Biochemist: A tryptophan sits on a helix of our target, a JAB domain-containing protein from Pseudomonadota, facing an 81-residue minibinder.

The target sequence, possibly a single domain, is MNFFKVATTPAPLLEVPAALWAELMAHLREQGAGVRESGAFLLGCKTDAGRMVKRFMPYEQLQPDAFSNDYVSLKADSFAKLWEVCRATGMTVVADVHTHPFGPGQSRSDRTNPMVALKDHIALIVPRFAKGNPRPRDLGLYVYQGNHQWASYSGSDVGRLLRVTNAGVFQ

The starting binder is MIERNDNIEMSLEEFKKLLEALVKKEEKKENPEVFEQEAHQVANFYKQMKKKYPDEVKKLIDELDDETRKKVLRLLKKYIK

Backbone model:
């Protein structure tokens, strides 16, 4: 007898309004100009139902030379600016995102240098410098477990865990 | 993928200021979720600074006044994972 897995899809880990998703992908693509990596913190609110993204904070807005060494490198002053924004808006960091030249895989550097070293932090990797209007299933989604360990998701799993939705009355 | 450059981009004086500011932010007891994220990030900087400058970090912490030093050590212990 085949076990039919009940479609008990876990609640999404992260929700992003469709307009904001489009702005984010366009920003990452434009900033990278097809030849360099780009990235942002995703700010919003954490609830029992998941994380809602309300704003993104591009790394270059915090620190113009964040990607000067082919990887993200943010100074303490740049993090201080981030925390000031969070306090002023009542939001927290709910994820980070950056692009890669080719696939959405997590590098050794990404794994050993989490942008937020807190268990359950979500990191997203966008392939191909964000060309071609990426969809959630095109990304890599990684959940920090501590000690440089990550739960890794790809393909349709990302499509379930990262939900792009219209903001609306149905919530 | 490119291997990470592990160089620290923070002076000991900047690190001291981070520790002192964290203590003051805890005392304000505002925005606890933001404080938690900030405290973890500062603890991560402490790990990097201690790895690269172990004696200098120890001296820096030992030279804090007693009240501040106790709070710093408690916070670092709590948030260093």
């Amino acid at each position: 007898m085949n076990f039919f897995k009940v479609a008990t899809t876990p609640a999404p880990l992260l929700e992003v309004p469709a307009a904001l998703w489009a702005e984010l992908m366009a920003h990452l693509r434009e900033q990278g100009a097809g030849v360099r990596e780009s990235g942002a913190f995703l700010l919003g609110c954490k609830t029992d139902a998941g994380r809602m993204v309300k704003r993104f904070m591009p790394y270059e807005q915090l620190q113009p030379d964040a990607f000067s060494n082919d990887y993200v490198s943010l100074k303490a002053d740049s993090f201080a600016k981030l925390w000031e924004v969070c306090r002023a808006t009542g939001m927290t960091v709910v994820a980070d995102v950056h692009t890669h030249p080719f696939g959405p895989g997590q590098s050794r550097s990404d794994r050993t240098n989490p942008m937020v070293a807190l268990k359950d932090h979500i990191a997203l990797i966008v392939p191909r410098f964000a060309k071609g209007n990426p969809r959630p299933r095109d990304l890599g989604l990684y959940v920090y477990q501590g000690n440089h360990q990550w739960a890794s998701y790809s393909g349709s799993d990302v499509g379930r865990l990262l939900r792009v939705t219209n903001a609306g009355v149905f919530q | 993928m490119i291997e990470r450059n592990d160089n620290i981009e923070m002076s000991l004086e900047e690190f001291k200021k981070l520790l002192e500011a964290l203590v003051k932010k805890e005392e304000k007891k505002e925005n606890p979720e933001v404080f938690e994220q900030e405290a973890h990030q500062v603890a991560n900087f402490y790990k990097q600074m201690k790895k690269k400058y172990p004696d200098e970090v120890k001296k820096l912490i030992d030279e804090l006044d007693d009240e501040t030093r106790k709070k710093v050590l408690r916070l670092l212990k709590k948030y260093i994972k």

Structural biologist: Structures and binding effects here are all computed and may be mistaken. That tryptophan is Trp83, and the binder's second helix lies across it.

Biochemist: How does binding shift, if at all, with Lys25His, Val34Gln and Glu36Asp in the binder?

Structural biologist: It is predicted to shift downward, so the starting design remains the parent. His25 replaces a like-charge encounter with a hydrogen bond to target Arg87, but polar Gln34 loses valine's packing on target Trp83. Asp36 loses a faint contact with target Leu118, and the binder repositions. No single mutation can be blamed.

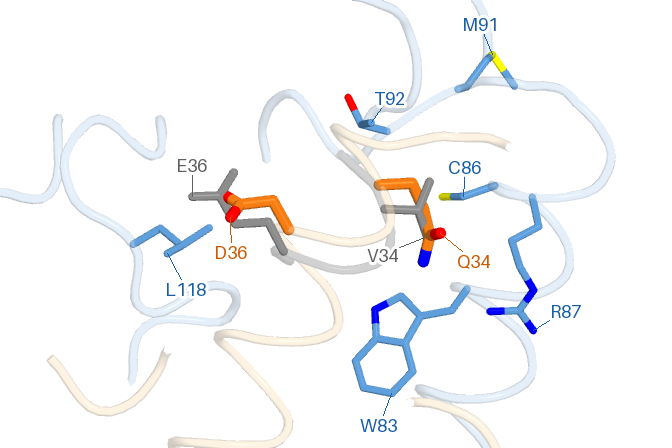
Val34Gln and Glu36Asp near target Trp83, Arg87 and Leu118, with old side chains gray, new ones orange and target residues blue. These views use one predicted model apiece and draw its polar contacts as dashes; the discussion ignores those that don't recur across predictions.

Biochemist: How does Met1Tyr fare against the parent?

Structural biologist: About equally, by prediction. Methionine only grazes target Ser107, and tyrosine finds no lasting partner.

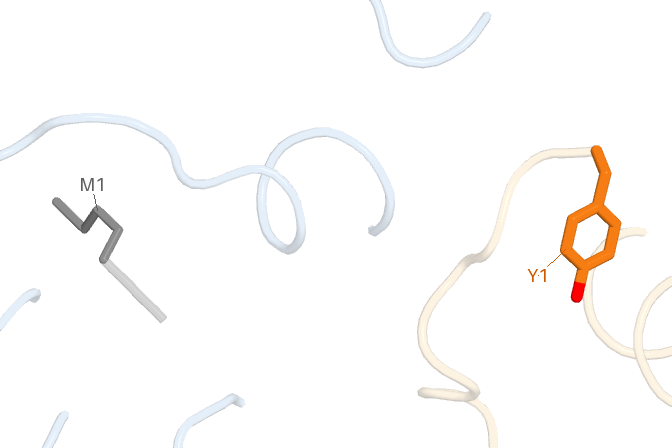
Met1Tyr, with the old binder overlaid on the new pose and no target residue close enough to draw.

Biochemist: Is Arg4Gln expected to enhance or reduce affinity?

Structural biologist: Neither. This loop residue trades glancing contacts with target Ser109 and Asn113 for packing on Tyr71, with no evident benefit.

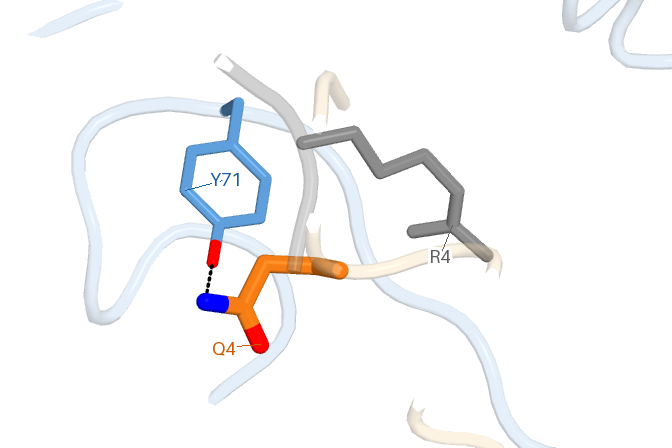
Arg4Gln beside target Tyr71, with the old binder overlaid on the new pose.

Biochemist: Does binding shift with Glu33Val, Phe35Arg and Glu38Asp?

Structural biologist: Sharply downward in the prediction, which cannot place the binder reliably. In the parent, Glu33 rests on target Thr92, Phe35 brushes Arg87, and Glu38 lies against Trp83 while forming a salt bridge with Arg87. Aspartate may be too short for that, and Arg35 may repel target Arg87, but the effects are inseparable.

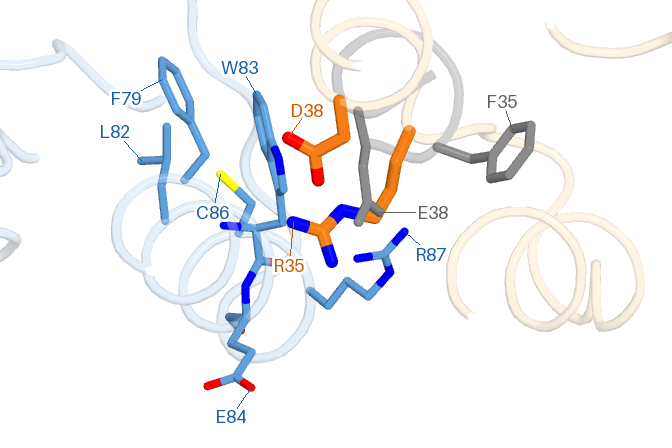
Glu38Asp and Phe35Arg near target Trp83 and Arg87, overlaid on the parent's pose.

Biochemist: How does Glu3Arg compare with the parent?

Structural biologist: It is predicted to fare similarly. A salt bridge to target Arg108 gives way to one with Asp110, plus packing on Met115. The loop seems able to find a partner for either charge.

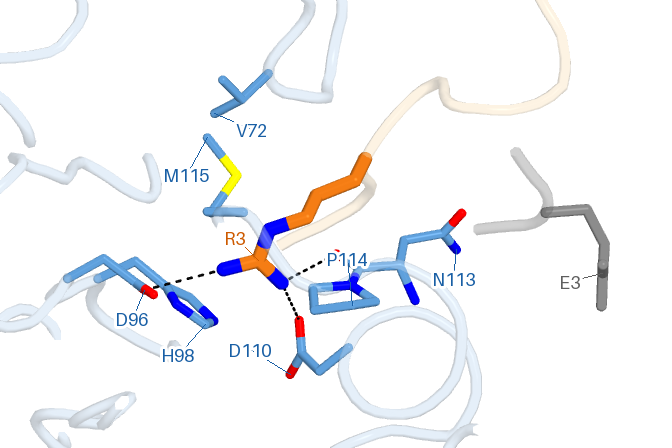
Glu3Arg near target Asp110 and Met115, with the old binder overlaid on the new pose.

Biochemist: Should Glu38Leu enhance or reduce affinity?

Structural biologist: It is expected to reduce it greatly, and no dependable pose emerges. Leucine might suit target Trp83, but it cannot pair with Arg87, which suggests the salt bridge matters.

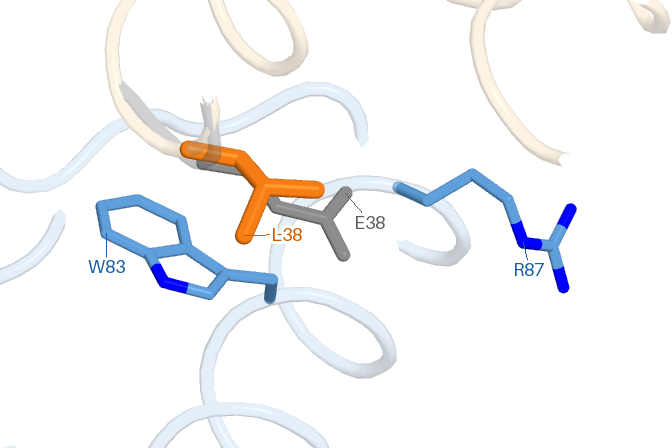
Glu38Leu beside target Trp83 and Arg87.

Biochemist: Which way does Phe45Tyr shift binding?

Structural biologist: Predicted binding hardly moves. Phenylalanine lies against target Ala76 and Phe79, whereas tyrosine keeps only Ala76. The added hydroxyl seems tolerated, without advantage.

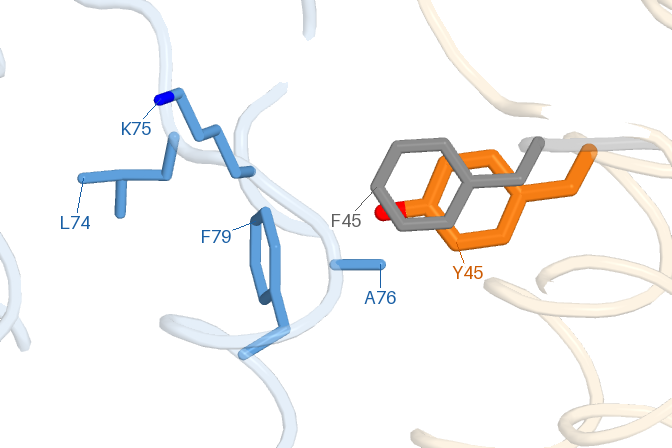
Phe45Tyr near target Ala76 and Phe79.

Biochemist: How does Ile2Ala fare?

Structural biologist: About as well as the parent, in the model. Isoleucine merely skims target Ser109, so shortening it probably sacrifices little.

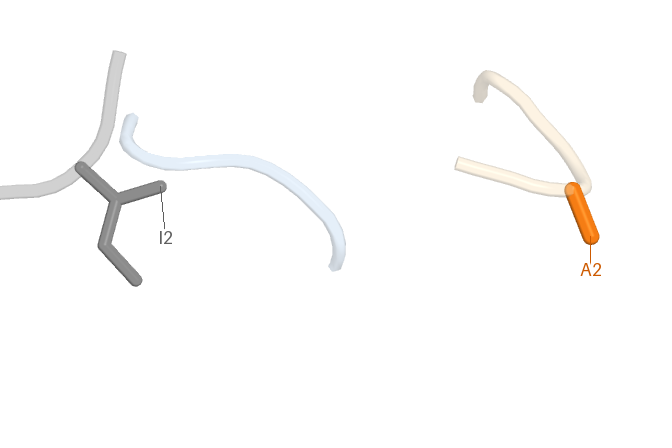
Ile2Ala, with the old binder overlaid on the new pose and no target residue within drawing range.

Biochemist: Is Glu33Asp expected to enhance or reduce affinity?

Structural biologist: Neither. The shorter acid scarcely reaches target Thr92, so glutamate's packing there looks dispensable.

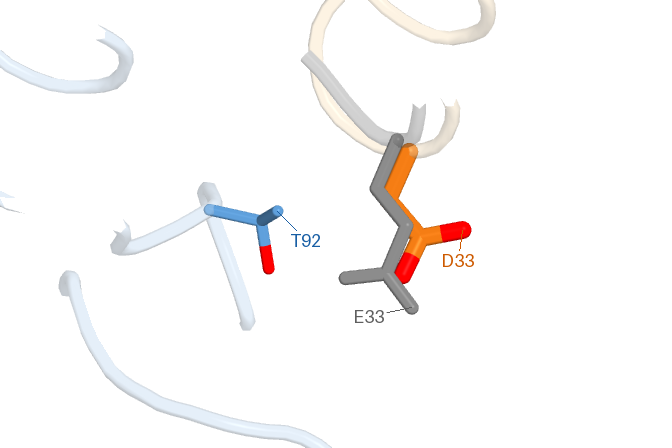
Glu33Asp beside target Thr92.

Biochemist: What shift comes with Asn44Arg?

Structural biologist: Predicted binding shifts upward, and this becomes the parent. Asparagine hardly reaches target Ala117. Arginine lies along Pro114 and Ala117 and hydrogen-bonds to the Pro114 backbone. Its length and hydrogen-donating tip plausibly suit this target loop, where a backbone carbonyl is available.

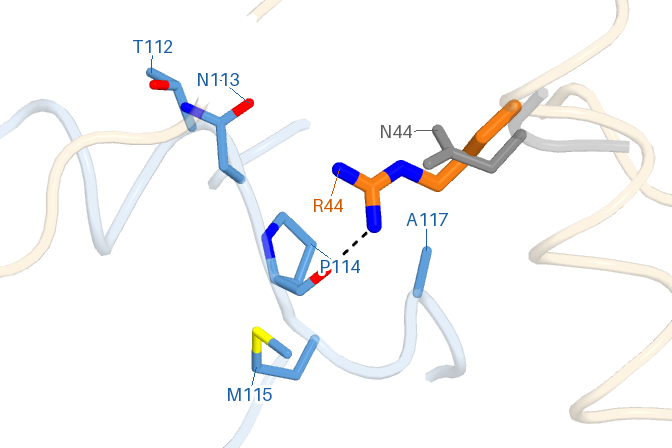
Asn44Arg near target Pro114 and Ala117.

Biochemist: How do Val34Lys, Arg44Gln and Phe45Leu fare against the new parent?

Structural biologist: Far worse, by prediction, with no trustworthy placement. Lysine puts positive charge where valine nestles against target Trp83, Cys86, Arg87 and Thr92. Glutamine has less reach toward Pro114, and leucine removes the ring facing Phe79. Any could contribute.

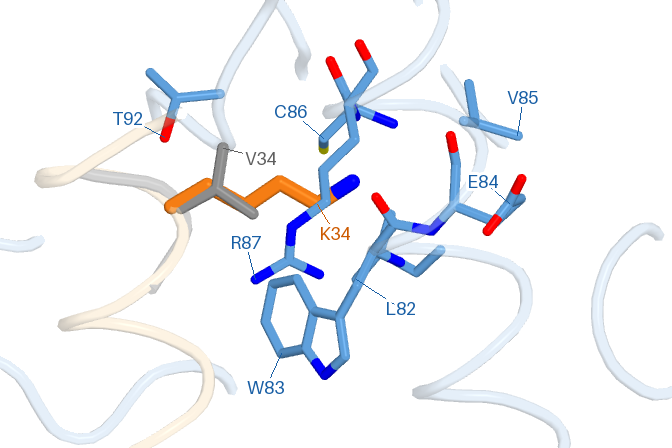
Val34Lys near target Trp83, Cys86 and Arg87, overlaid on the parent's pose.

Biochemist: With Arg44 present, is Glu38Leu enhancing or reducing?

Structural biologist: It is expected to be strongly reducing again, with no settled pose. Arg44 apparently cannot make up for losing the glutamate at target Trp83 and Arg87.

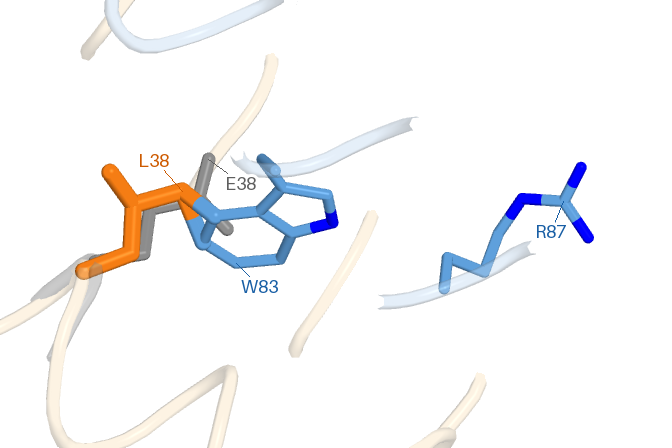
Glu38Leu in the Arg44 parent, beside target Trp83 and Arg87.

Biochemist: How does binding shift with Phe35Ser, Glu38Gln and Arg44Lys?

Structural biologist: Steeply downward, according to the model, which finds no convincing arrangement. Serine removes a ring that brushes target Arg87, glutamine neutralizes that arginine's partner, and lysine offers the Pro114 loop fewer hydrogen-bonding options. Losing the acid fits earlier results, but is not isolated here.

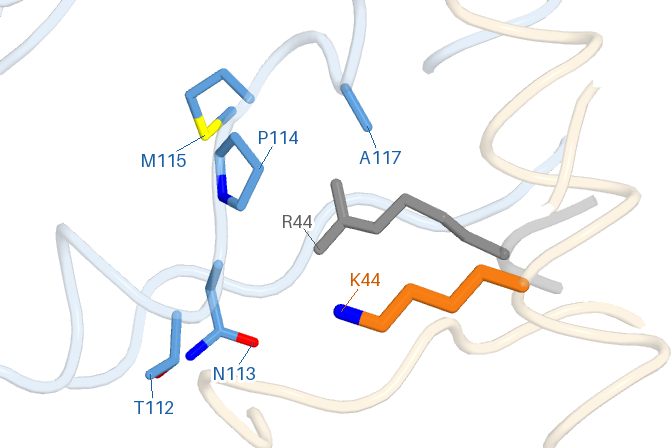
Arg44Lys near target Pro114 and Ala117, overlaid on the parent's pose.

Biochemist: How does Val34Glu fare?

Structural biologist: It is predicted to fare much worse, leaving the pose uncertain. Although target Arg87 is close, valine also sits against Trp83 and Cys86, where burying a charge is probably costly. The setbacks in designs carrying glutamine or lysine here also fit a preference for a compact nonpolar residue.

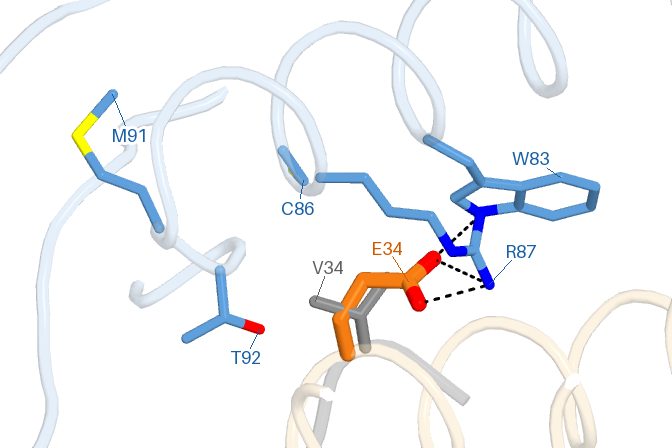
Val34Glu near target Trp83, Cys86 and Arg87.

Biochemist: Are Asp6Lys, Glu9Ser and His40Ala together enhancing or reducing?

Structural biologist: They are expected to enhance affinity, and all three carry into the next parent. Positions 6 and 9 have no stable target contact before or after. Ala40 gives up histidine's packing and backbone hydrogen bond at target Ala117 but keeps Leu118. The binder resettles: its Gln37 reaches target Leu118, and its Arg44 hydrogen-bonds to Asn113 and the Thr112 backbone. Alanine may make room for this, though the credit belongs to the set.

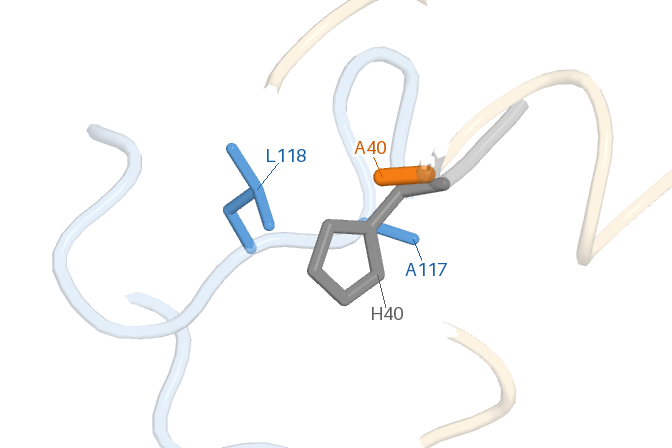
His40Ala beside target Ala117 and Leu118.

Biochemist: Does Glu38Met shift binding?

Structural biologist: Far downward, as modelled. Methionine still lies against target Trp83 but loses the salt bridge, and binder Asn31 and Val34 also let go of target Arg87. New hydrogen bonds from binder Gln41 do not compensate. As with leucine, hydrophobic bulk seems no substitute for the acid.

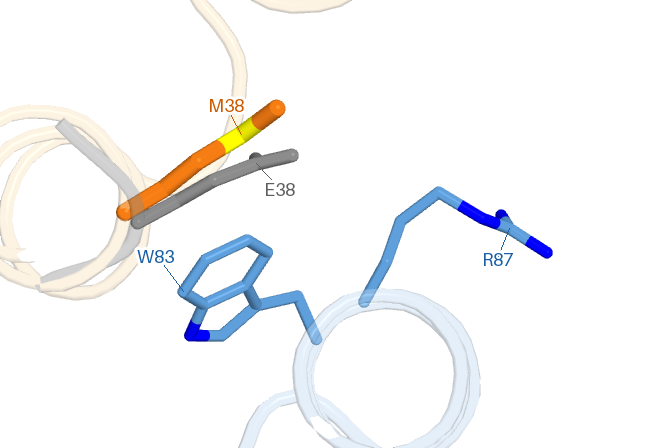
Glu38Met beside target Trp83 and Arg87.

Biochemist: How does Asn7Gly fare against the parent?

Structural biologist: About equally in the prediction, so it is not kept. Faint contacts with target Asn69 and Lys75 give way to a hydrogen bond from the glycine backbone to Ser73. The contacts don't explain why that brings no gain.

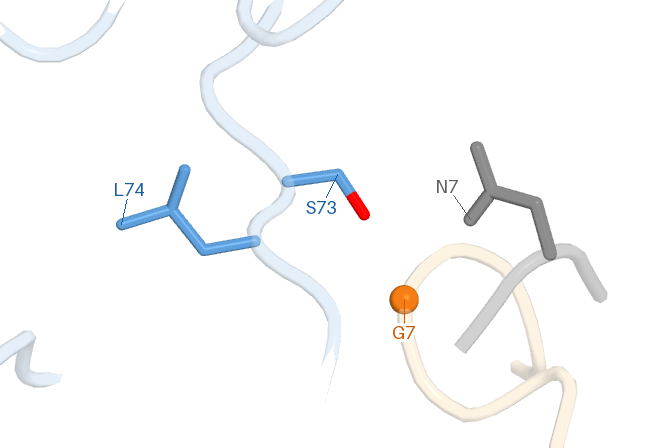
Asn7Gly near target Ser73 and Leu74, with the old binder overlaid on the new pose.

Biochemist: Which design comes out best overall?

Structural biologist: The one carrying Asp6Lys, Glu9Ser, His40Ala and Asn44Arg. It has a confidently modelled interface and is predicted to bind far better than the start.

Its sequence is MIERNKNISMSLEEFKKLLEALVKKEEKKENPEVFEQEAAQVARFYKQMKKKYPDEVKKLIDELDDETRKKVLRLLKKYIK

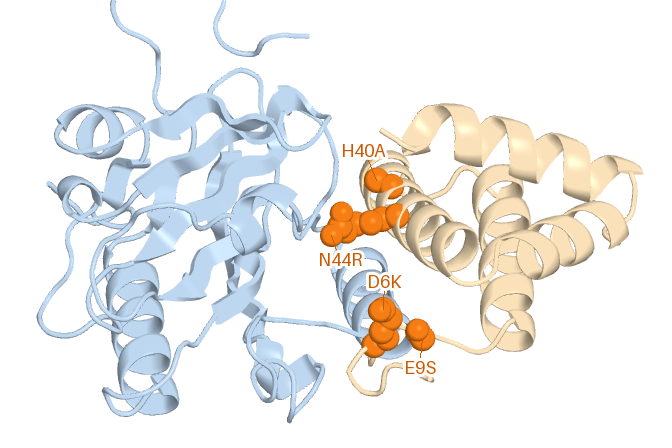
The final complex, with the target pale blue, the binder pale orange and side chains that differ from the start as orange spheres.

Biochemist: So what does this target want from a binder?

Structural biologist: The predictions favor a helix across target Trp83, with compact, nonpolar Val34 against it and Glu38 pairing with target Arg87. They favor long Arg44 hydrogen-bonding to the target loop around Asn113 and Pro114. Small Ala40 suits target Leu118, although its benefit appears only alongside other mutations.

Binder Gln37, never varied, lies on target Trp83 and bonds to the Val93 backbone. Binder Gln41 and Phe45 cover target Phe79, and either phenylalanine or tyrosine serves at 45.

Avoid charged or polar residues at binder position 34, and avoid replacing Glu38, especially with a hydrophobic side chain. Single mutations in the binder's N-terminal loop make little predicted difference, even when they create new contacts.